The site on this target, a DUF779 domain-containing protein from Betaproteobacteria, posed a problem of mixed chemistry. Its strands displayed isoleucines and tyrosines, while the surrounding loops carried charged and polar groups among further hydrophobic ones. A binder had to cover greasy surface without leaving polar groups stripped of water and short of partners.

Target sequence: MEKRVMAAPEALDLLKVLKERYGPDLLFIQICGYCDHSSVYCYKVGEFMVSPQDVLIGRIDGVPYYVDASQHELFKRRQIIISVVKGDRSGDLSLEGTEGVIFRVSSHELSEEEFSKLDALDLQAA

The starting design was a helical minibinder of 73 residues: GPLSEEDREKLREYLRILKENGPEVDPKVVEEAKRNFTEETLRALWQAAEESGDSLASIFAQIILIAYLRAVQ

Predicted structure:
Amino acid sequence: MEKRVMAAPEALDLLKVLKERYGPDLLFIQICGYCDHSSVYCYKVGEFMVSPQDVLIGRIDGVPYYVDASQHELFKRRQIIISVVKGDRSGDLSLEGTEGVIFRVSSHELSEEEFSKLDALDLQAA
Amino acid sequence: GPLSEEDREKLREYLRILKENGPEVDPKVVEEAKRNFTEETLRALWQAAEESGDSLASIFAQIILIAYLRAVQ
């Protein structure tokens, strides 16, 4: 599990359901709005085409997690945690939408000690 | 590219509205896109966003295109 991005147990369970339904080759793409508001979407690899400019910041149970390049600088010293909430996200917009739930993203700044302990992949992405 | 300057202006305004309302794509935006554009136009908008180097615009354009394809499917 990558330290830069992590998943709560319910998010791992939901991801397992999605892998069973849609296959293991999934991805996450996070987009960020104003005032620290962020959304994350889950797609099949090949359905969403990752741009060379999108930044891979880690993996959740082998599933790559990308952040858009324009927001990467704001997040490079933050740990990201995804969870699940009940909600109606149109099934057209993200794979979990048909399950009556929404992947929720939260983050916090890493301490200097935490940042110094990131693995090499996380540091290269930063 | 295949987009007129009017179409490019519409894209910029659309993406500005999405950015200002937050990162969550509003289903009403998707419904408006389905009424106003074809698959060909949405693919052209995505390509224009890619060429502009605006990664948020590229992501939003792709999300809208994917939702459109699923809806007209």

All structures and outcomes here were computed by prediction, and binding was never measured. Each variant changed the best binder so far, called the reference, and was compared with it.

## Variant 1: E24N/R70E

Binder Glu24 hydrogen-bonded to target Ser39 and paired with Arg89. Binder Arg70, in helix 4, formed a salt bridge with target Glu47 and hydrogen-bonded to the backbone of Gly91 and Asp92. With E24N/R70E, predicted binding was far weaker than that of the reference.

The variant could not be placed reliably. Both changes removed a charge partner, and Glu70 probably repelled the acidic target residues nearby, but their effects could not be separated.

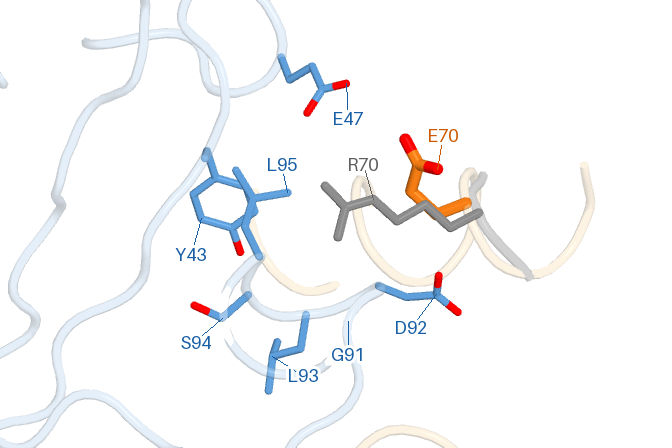
R70E near target Glu47, Gly91 and Asp92, with the old side chain gray, the new one orange and target residues blue. In every panel, a dashed line is a polar contact in that particular model; the description keeps to bonds found in a majority of the models.

## Variant 2: R70A

R70A alone cut the arginine that reached target Glu47, Gly91 and Asp92 down to a methyl group. Relative to the reference, it was predicted to be detrimental to binding.

Again no dependable pose emerged. Since alanine adds no repelling charge, the arginine's own interactions seemed to matter. The starting design remained the reference.

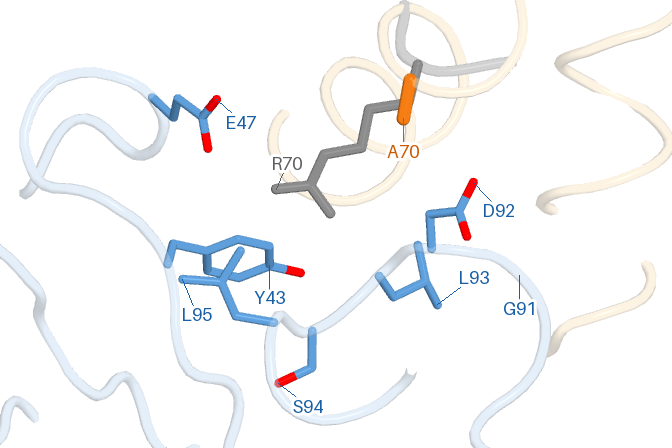
R70A beside target Glu47, Gly91 and Asp92.

## Variant 3: P27S

Binder Pro27, in helix 2, had no lasting contact with the target. Introducing P27S gave a large improvement in predicted binding, and this variant became the reference.

Ser27 hydrogen-bonded to the backbone of target Ser90. Binder Leu18 now met target Ile31, and binder Lys19 met target Gly33 and Tyr34, while binder Pro23 and Glu24 gave up some contacts. Serine offers a hydroxyl and a backbone NH that proline lacks, so the gain may have reflected both the new bond and a resettling of the first two helices.

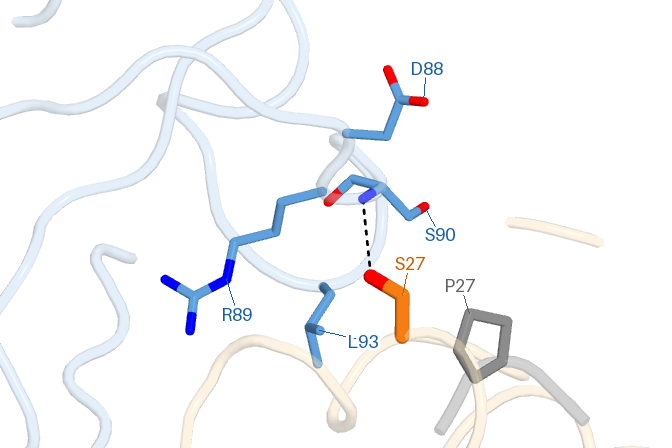
P27S beside target Arg89, Ser90 and Leu93.

## Variant 4: I63T/R70D

Binder Ile63 lay against target Tyr41 and Tyr43, and binder Arg70 still paired with target Glu47. In the predictions, I63T/R70D worsened binding greatly.

The binder's position became uncertain. Threonine plausibly covered the aromatic rings less well, and aspartate would have brought negative charge toward an acidic patch. Either could have been responsible.

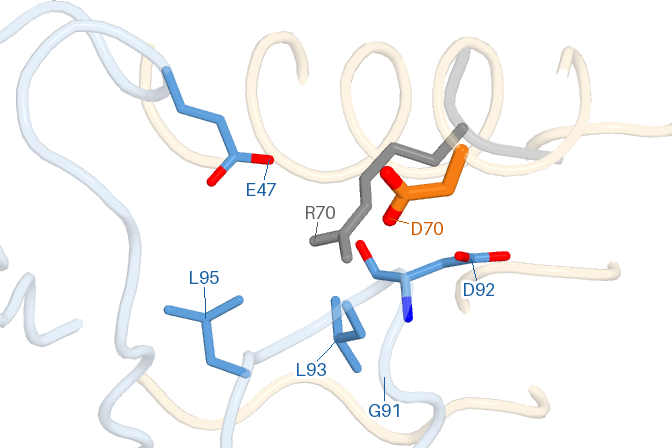
R70D, laid onto the earlier design's pose, near target Glu47 and Asp92.

## Variant 5: L18F/I59A

Binder Leu18 touched target Ile31, while binder Ile59 nestled among target Ile29, Ile31, Phe48, Asp54 and Asp68. The L18F/I59A variant was computed to bind more weakly than the reference.

Phe18 extended to target Ser39 and Tyr41, but Ala59 retained only target Phe48, and binder Phe60 lost target Ile31. The added ring apparently did not compensate for thinner packing along helix 4.

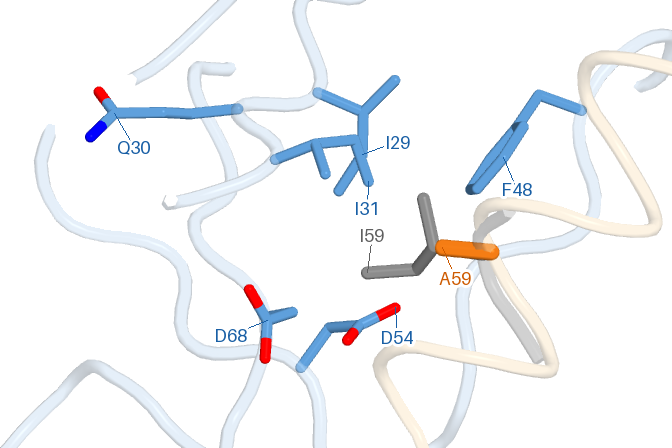
I59A among target Ile29, Ile31, Phe48 and Asp68.

## Variant 6: K19M/R35K

Binder Lys19, in helix 1, rested on target Gly33 and Tyr34 and hydrogen-bonded to the latter; binder Arg35 had no consistent target partner. K19M/R35K was predicted to benefit binding, and both changes joined P27S in the reference.

Met19 preserved the packing and the backbone-to-backbone bond with target Tyr34, though lysine's other hydrogen bond disappeared. Lys35 still lacked a steady contact. Methionine may have covered this loop without the cost of partly burying a charge, but neither change was tested alone.

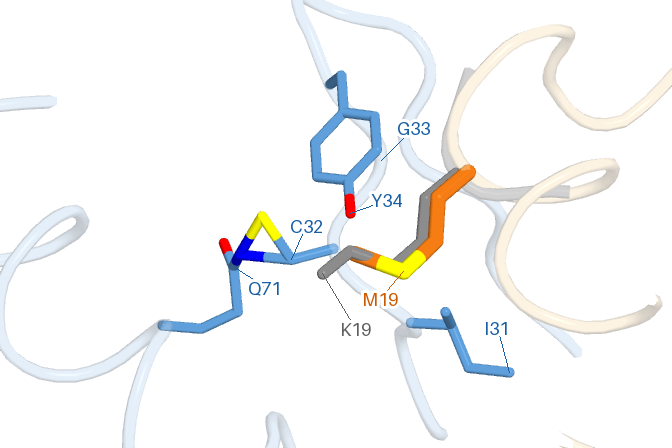
K19M beside target Gly33 and Tyr34.

## Variant 7: I63A

Binder Ile63 now spanned target Ile31, Tyr41 and Tyr43. Shortening it with I63A brought a steep decline in modelled binding.

Ala63 merely grazed target Leu93, and binder Met19 and Glu20 lost their hold on target Tyr34. Isoleucine probably filled the space over the strands in a way that also seated the rest of the binder.

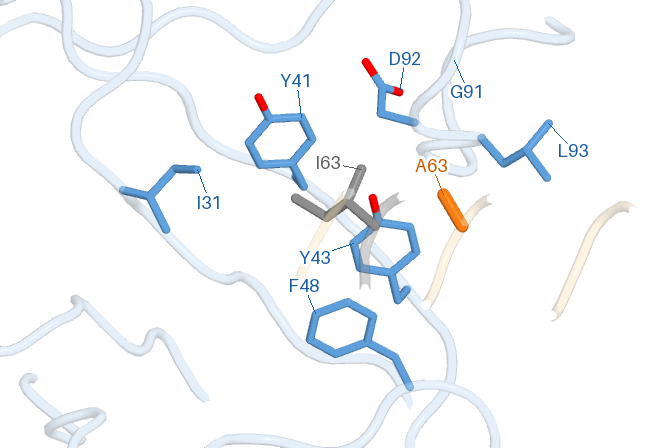
I63A near target Ile31, Tyr41, Tyr43 and Leu93.

## Variant 8: D26N

Binder Asp26, in helix 2, hydrogen-bonded to target Tyr41, touched Leu93 and formed a salt bridge with Arg89. D26N, which removed the charge at nearly constant size, made predicted binding much worse.

Asn26 hydrogen-bonded to target Ser39 and Tyr41, but the salt bridge and the leucine contact were gone. Neutral hydrogen bonds seemed a poor substitute for a carboxylate facing target Arg89.

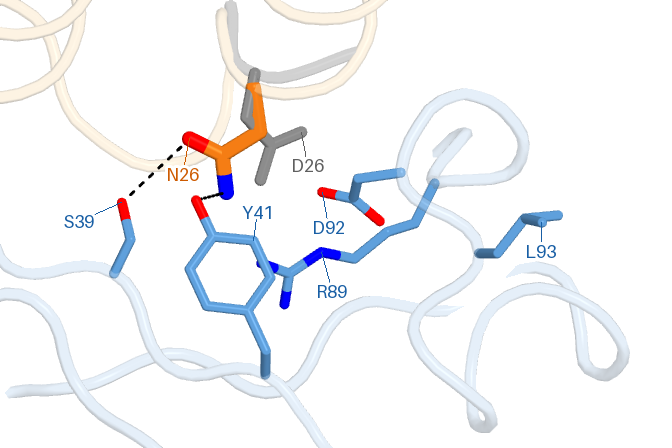
D26N beside target Ser39, Tyr41 and Arg89.

## Variant 9: L56N

Binder Leu56, in helix 4, leaned on target Ile31 and Asp68. For L56N, the expected binding was much weaker than that of the reference.

Asn56 made hydrogen bonds to target Cys32, Tyr34 and Asp68, but the binder shifted and its Met19 left target Gly33 and Tyr34. The new polar contacts apparently came at the expense of a better overall fit.

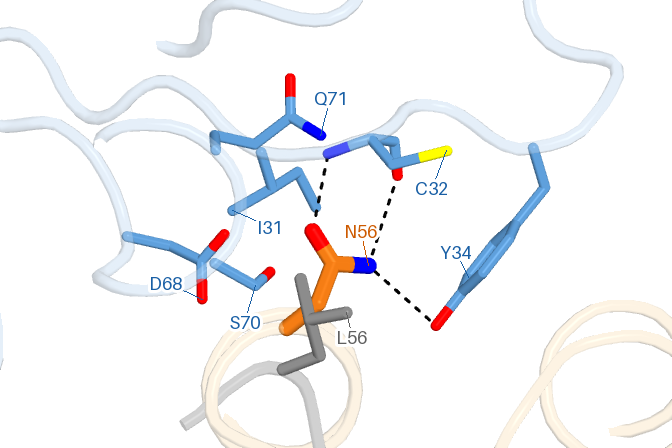
L56N among target Ile31, Cys32, Tyr34 and Asp68.

## Variant 10: L18Y/V30M

Binder Leu18 and Val30 touched target Ile31 and Leu93, respectively. L18Y/V30M enlarged both and was predicted to be highly detrimental to binding.

Both contacts survived, and Tyr18 added hydrogen bonds to target Ser39 and Tyr41. The contacts therefore did not explain the loss, although crowding was one possibility.

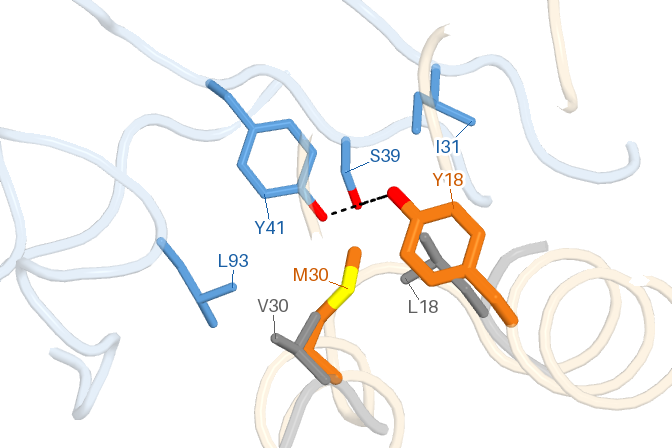
L18Y/V30M near target Ile31, Ser39, Tyr41 and Leu93.

## Variant 11: L56F/R70Y

Aromatic rings replaced binder Leu56, which met target Ile31 and Asp68, and binder Arg70, which met target Glu47 and Asp92. Introducing L56F/R70Y produced a decline in computed binding.

Phe56 kept its neighbors and added target Cys32 and Gln71. Tyr70 still touched target Asp92 but offered Glu47 a hydrogen bond instead of a salt bridge. The lost charge was a plausible cause, consistent with R70A, though the bulkier Phe56 could have contributed.

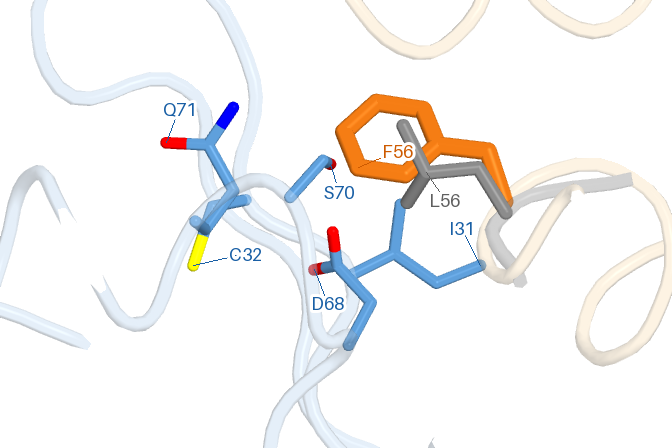
L56F among target Ile31, Cys32, Asp68 and Gln71.

## Variant 12: E50Q

Binder Glu50, in helix 3, hydrogen-bonded to target Ser51. E50Q left predicted binding essentially alone and was not carried forward.

Gln50 only brushed target Ser51 and Gln53, while binder Ile59 regained a contact with target Asp54. The original bond probably added little, as is common where water competes for polar groups.

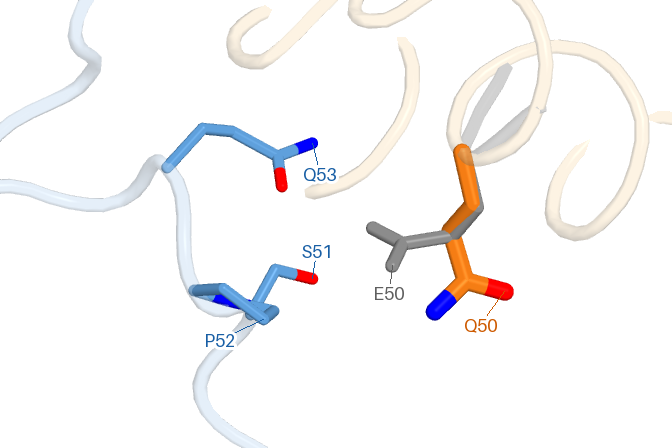
E50Q beside target Ser51, Pro52 and Gln53.

## Variant 13: F60Q/I63L

Binder Phe60 and Ile63 both covered target Ile31, with the isoleucine also reaching target Tyr41 and Tyr43. Modelled binding of the F60Q/I63L variant fell far below that of the reference.

No trustworthy arrangement was found. Glutamine would have made a hydrophobic contact polar, and leucine's different branching might have fitted poorly, so the blame could not be assigned.

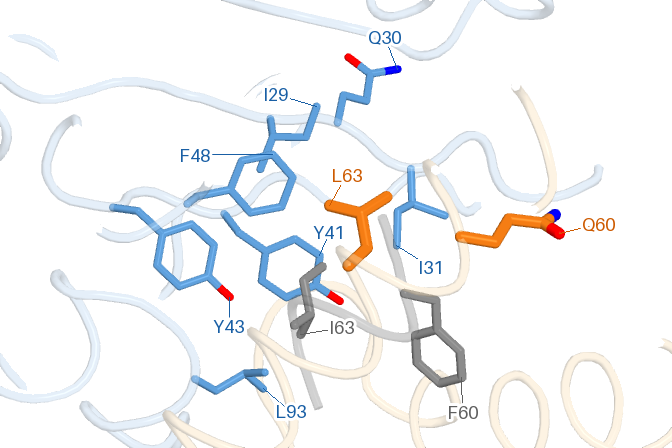
F60Q/I63L, laid onto the earlier design's pose, near target Ile31, Tyr41 and Tyr43.

## Variant 14: E50K/L56A

E50K reversed the charge of the binder residue bonded to target Ser51, and L56A trimmed the one lying on target Ile31 and Asp68. Together they were expected to harm binding severely.

The pose was too uncertain to read. Given the tolerance of E50Q, lost leucine packing was a reasonable suspect, but reversing a charge is a harsher test than removing it.

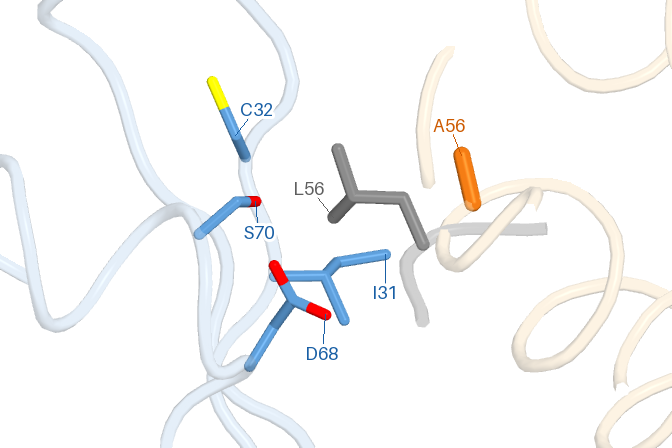
L56A near target Ile31, Cys32 and Asp68.

## Variant 15: S55L

Binder Ser55, early in helix 4, sat against target Gln53. Introducing S55L led to a sharp drop in predicted binding.

The binder found no well-defined placement, leaving no contacts to interpret. Leucine may have been too bulky or too greasy for this polar corner.

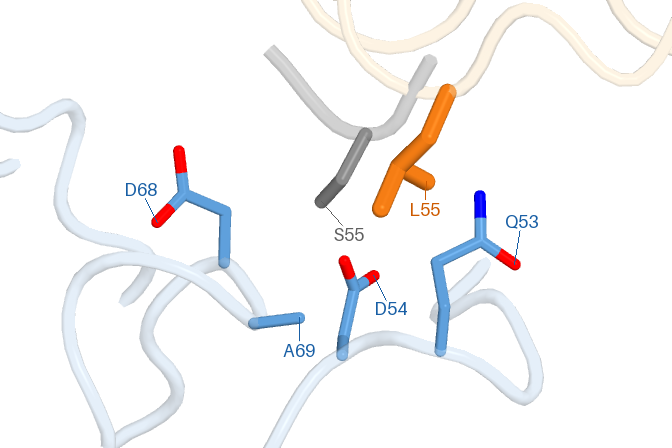
S55L, laid onto the earlier design's pose, near target Gln53, Asp54 and Asp68.

## Variant 16: G53D

Binder Gly53, in a loop, made only glancing contact with target Gln53. G53D scarcely moved computed binding, and the reference was retained.

Asp53 touched the same residue just as lightly. A few contacts appeared elsewhere without evident benefit, and this position seemed peripheral.

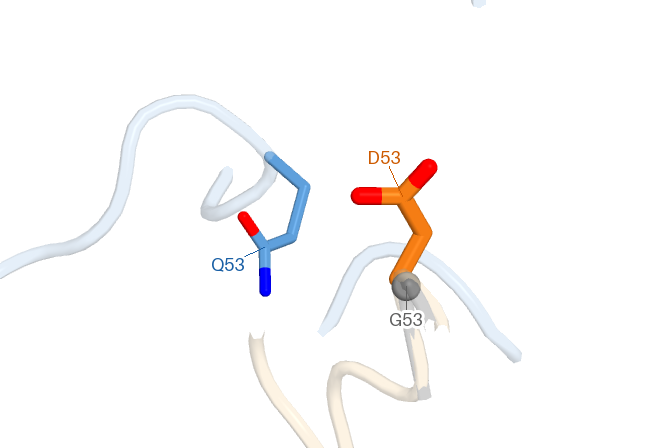
G53D beside target Gln53.

## Variant 17: W46F/R70K

Binder Trp46, in helix 3, rested on target Met49, while binder Arg70 engaged target Glu47 and Asp92. W46F/R70K kept each residue's chemical class, and its predicted binding was far weaker than that of the reference.

Phe46 hardly reached target Met49, Lys70 held no steady contact, and the binder moved, pulling its Met19 off target Gly33 and Tyr34. Tryptophan's breadth, arginine's longer reach and forked tip, or both probably mattered.

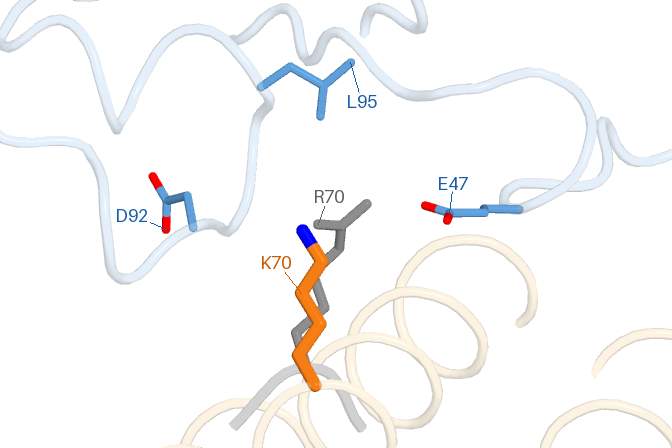
R70K near target Glu47, Asp92 and Leu95.

## The resulting design

The best design was variant 6, carrying P27S/K19M/R35K, with a confidently modelled interface and far better predicted binding than the start.

Final sequence: GPLSEEDREKLREYLRILMENGPEVDSKVVEEAKKNFTEETLRALWQAAEESGDSLASIFAQIILIAYLRAVQ

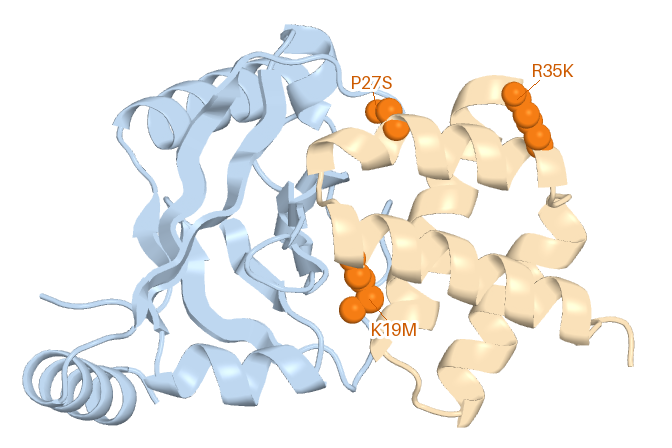
The final complex, with the target pale blue, the binder pale orange and the side chains changed by P27S/K19M/R35K as orange spheres.

The predictions favored a hydrophobic face on binder helix 4, with Leu56, Ile59, Phe60, Ile63 and Ile66 covering the patch formed by target Ile29, Ile31, Tyr41, Tyr43 and Phe48. Single changes supported leucine at 56 and isoleucine at 63 most directly, whereas position 66 was never varied. Beside this face, binder Trp46 and Gln62 held target Met49.

Around that core they favored matched charges, with binder Asp26 facing target Arg89 and binder Arg70 facing target Glu47. They also favored serine over proline at binder position 27, next to target Ser90, and, less certainly, methionine at 19 against target Gly33 and Tyr34.

Binder positions 50 and 53 tolerated glutamine and aspartate, respectively. The changes to avoid, by these predictions, were shrinking the hydrophobic face or making it polar, giving up either salt bridge, and placing a bulky hydrophobic residue at binder position 55. Aromatic rings at binder position 18 also appeared unpromising, although they were tried only alongside other changes.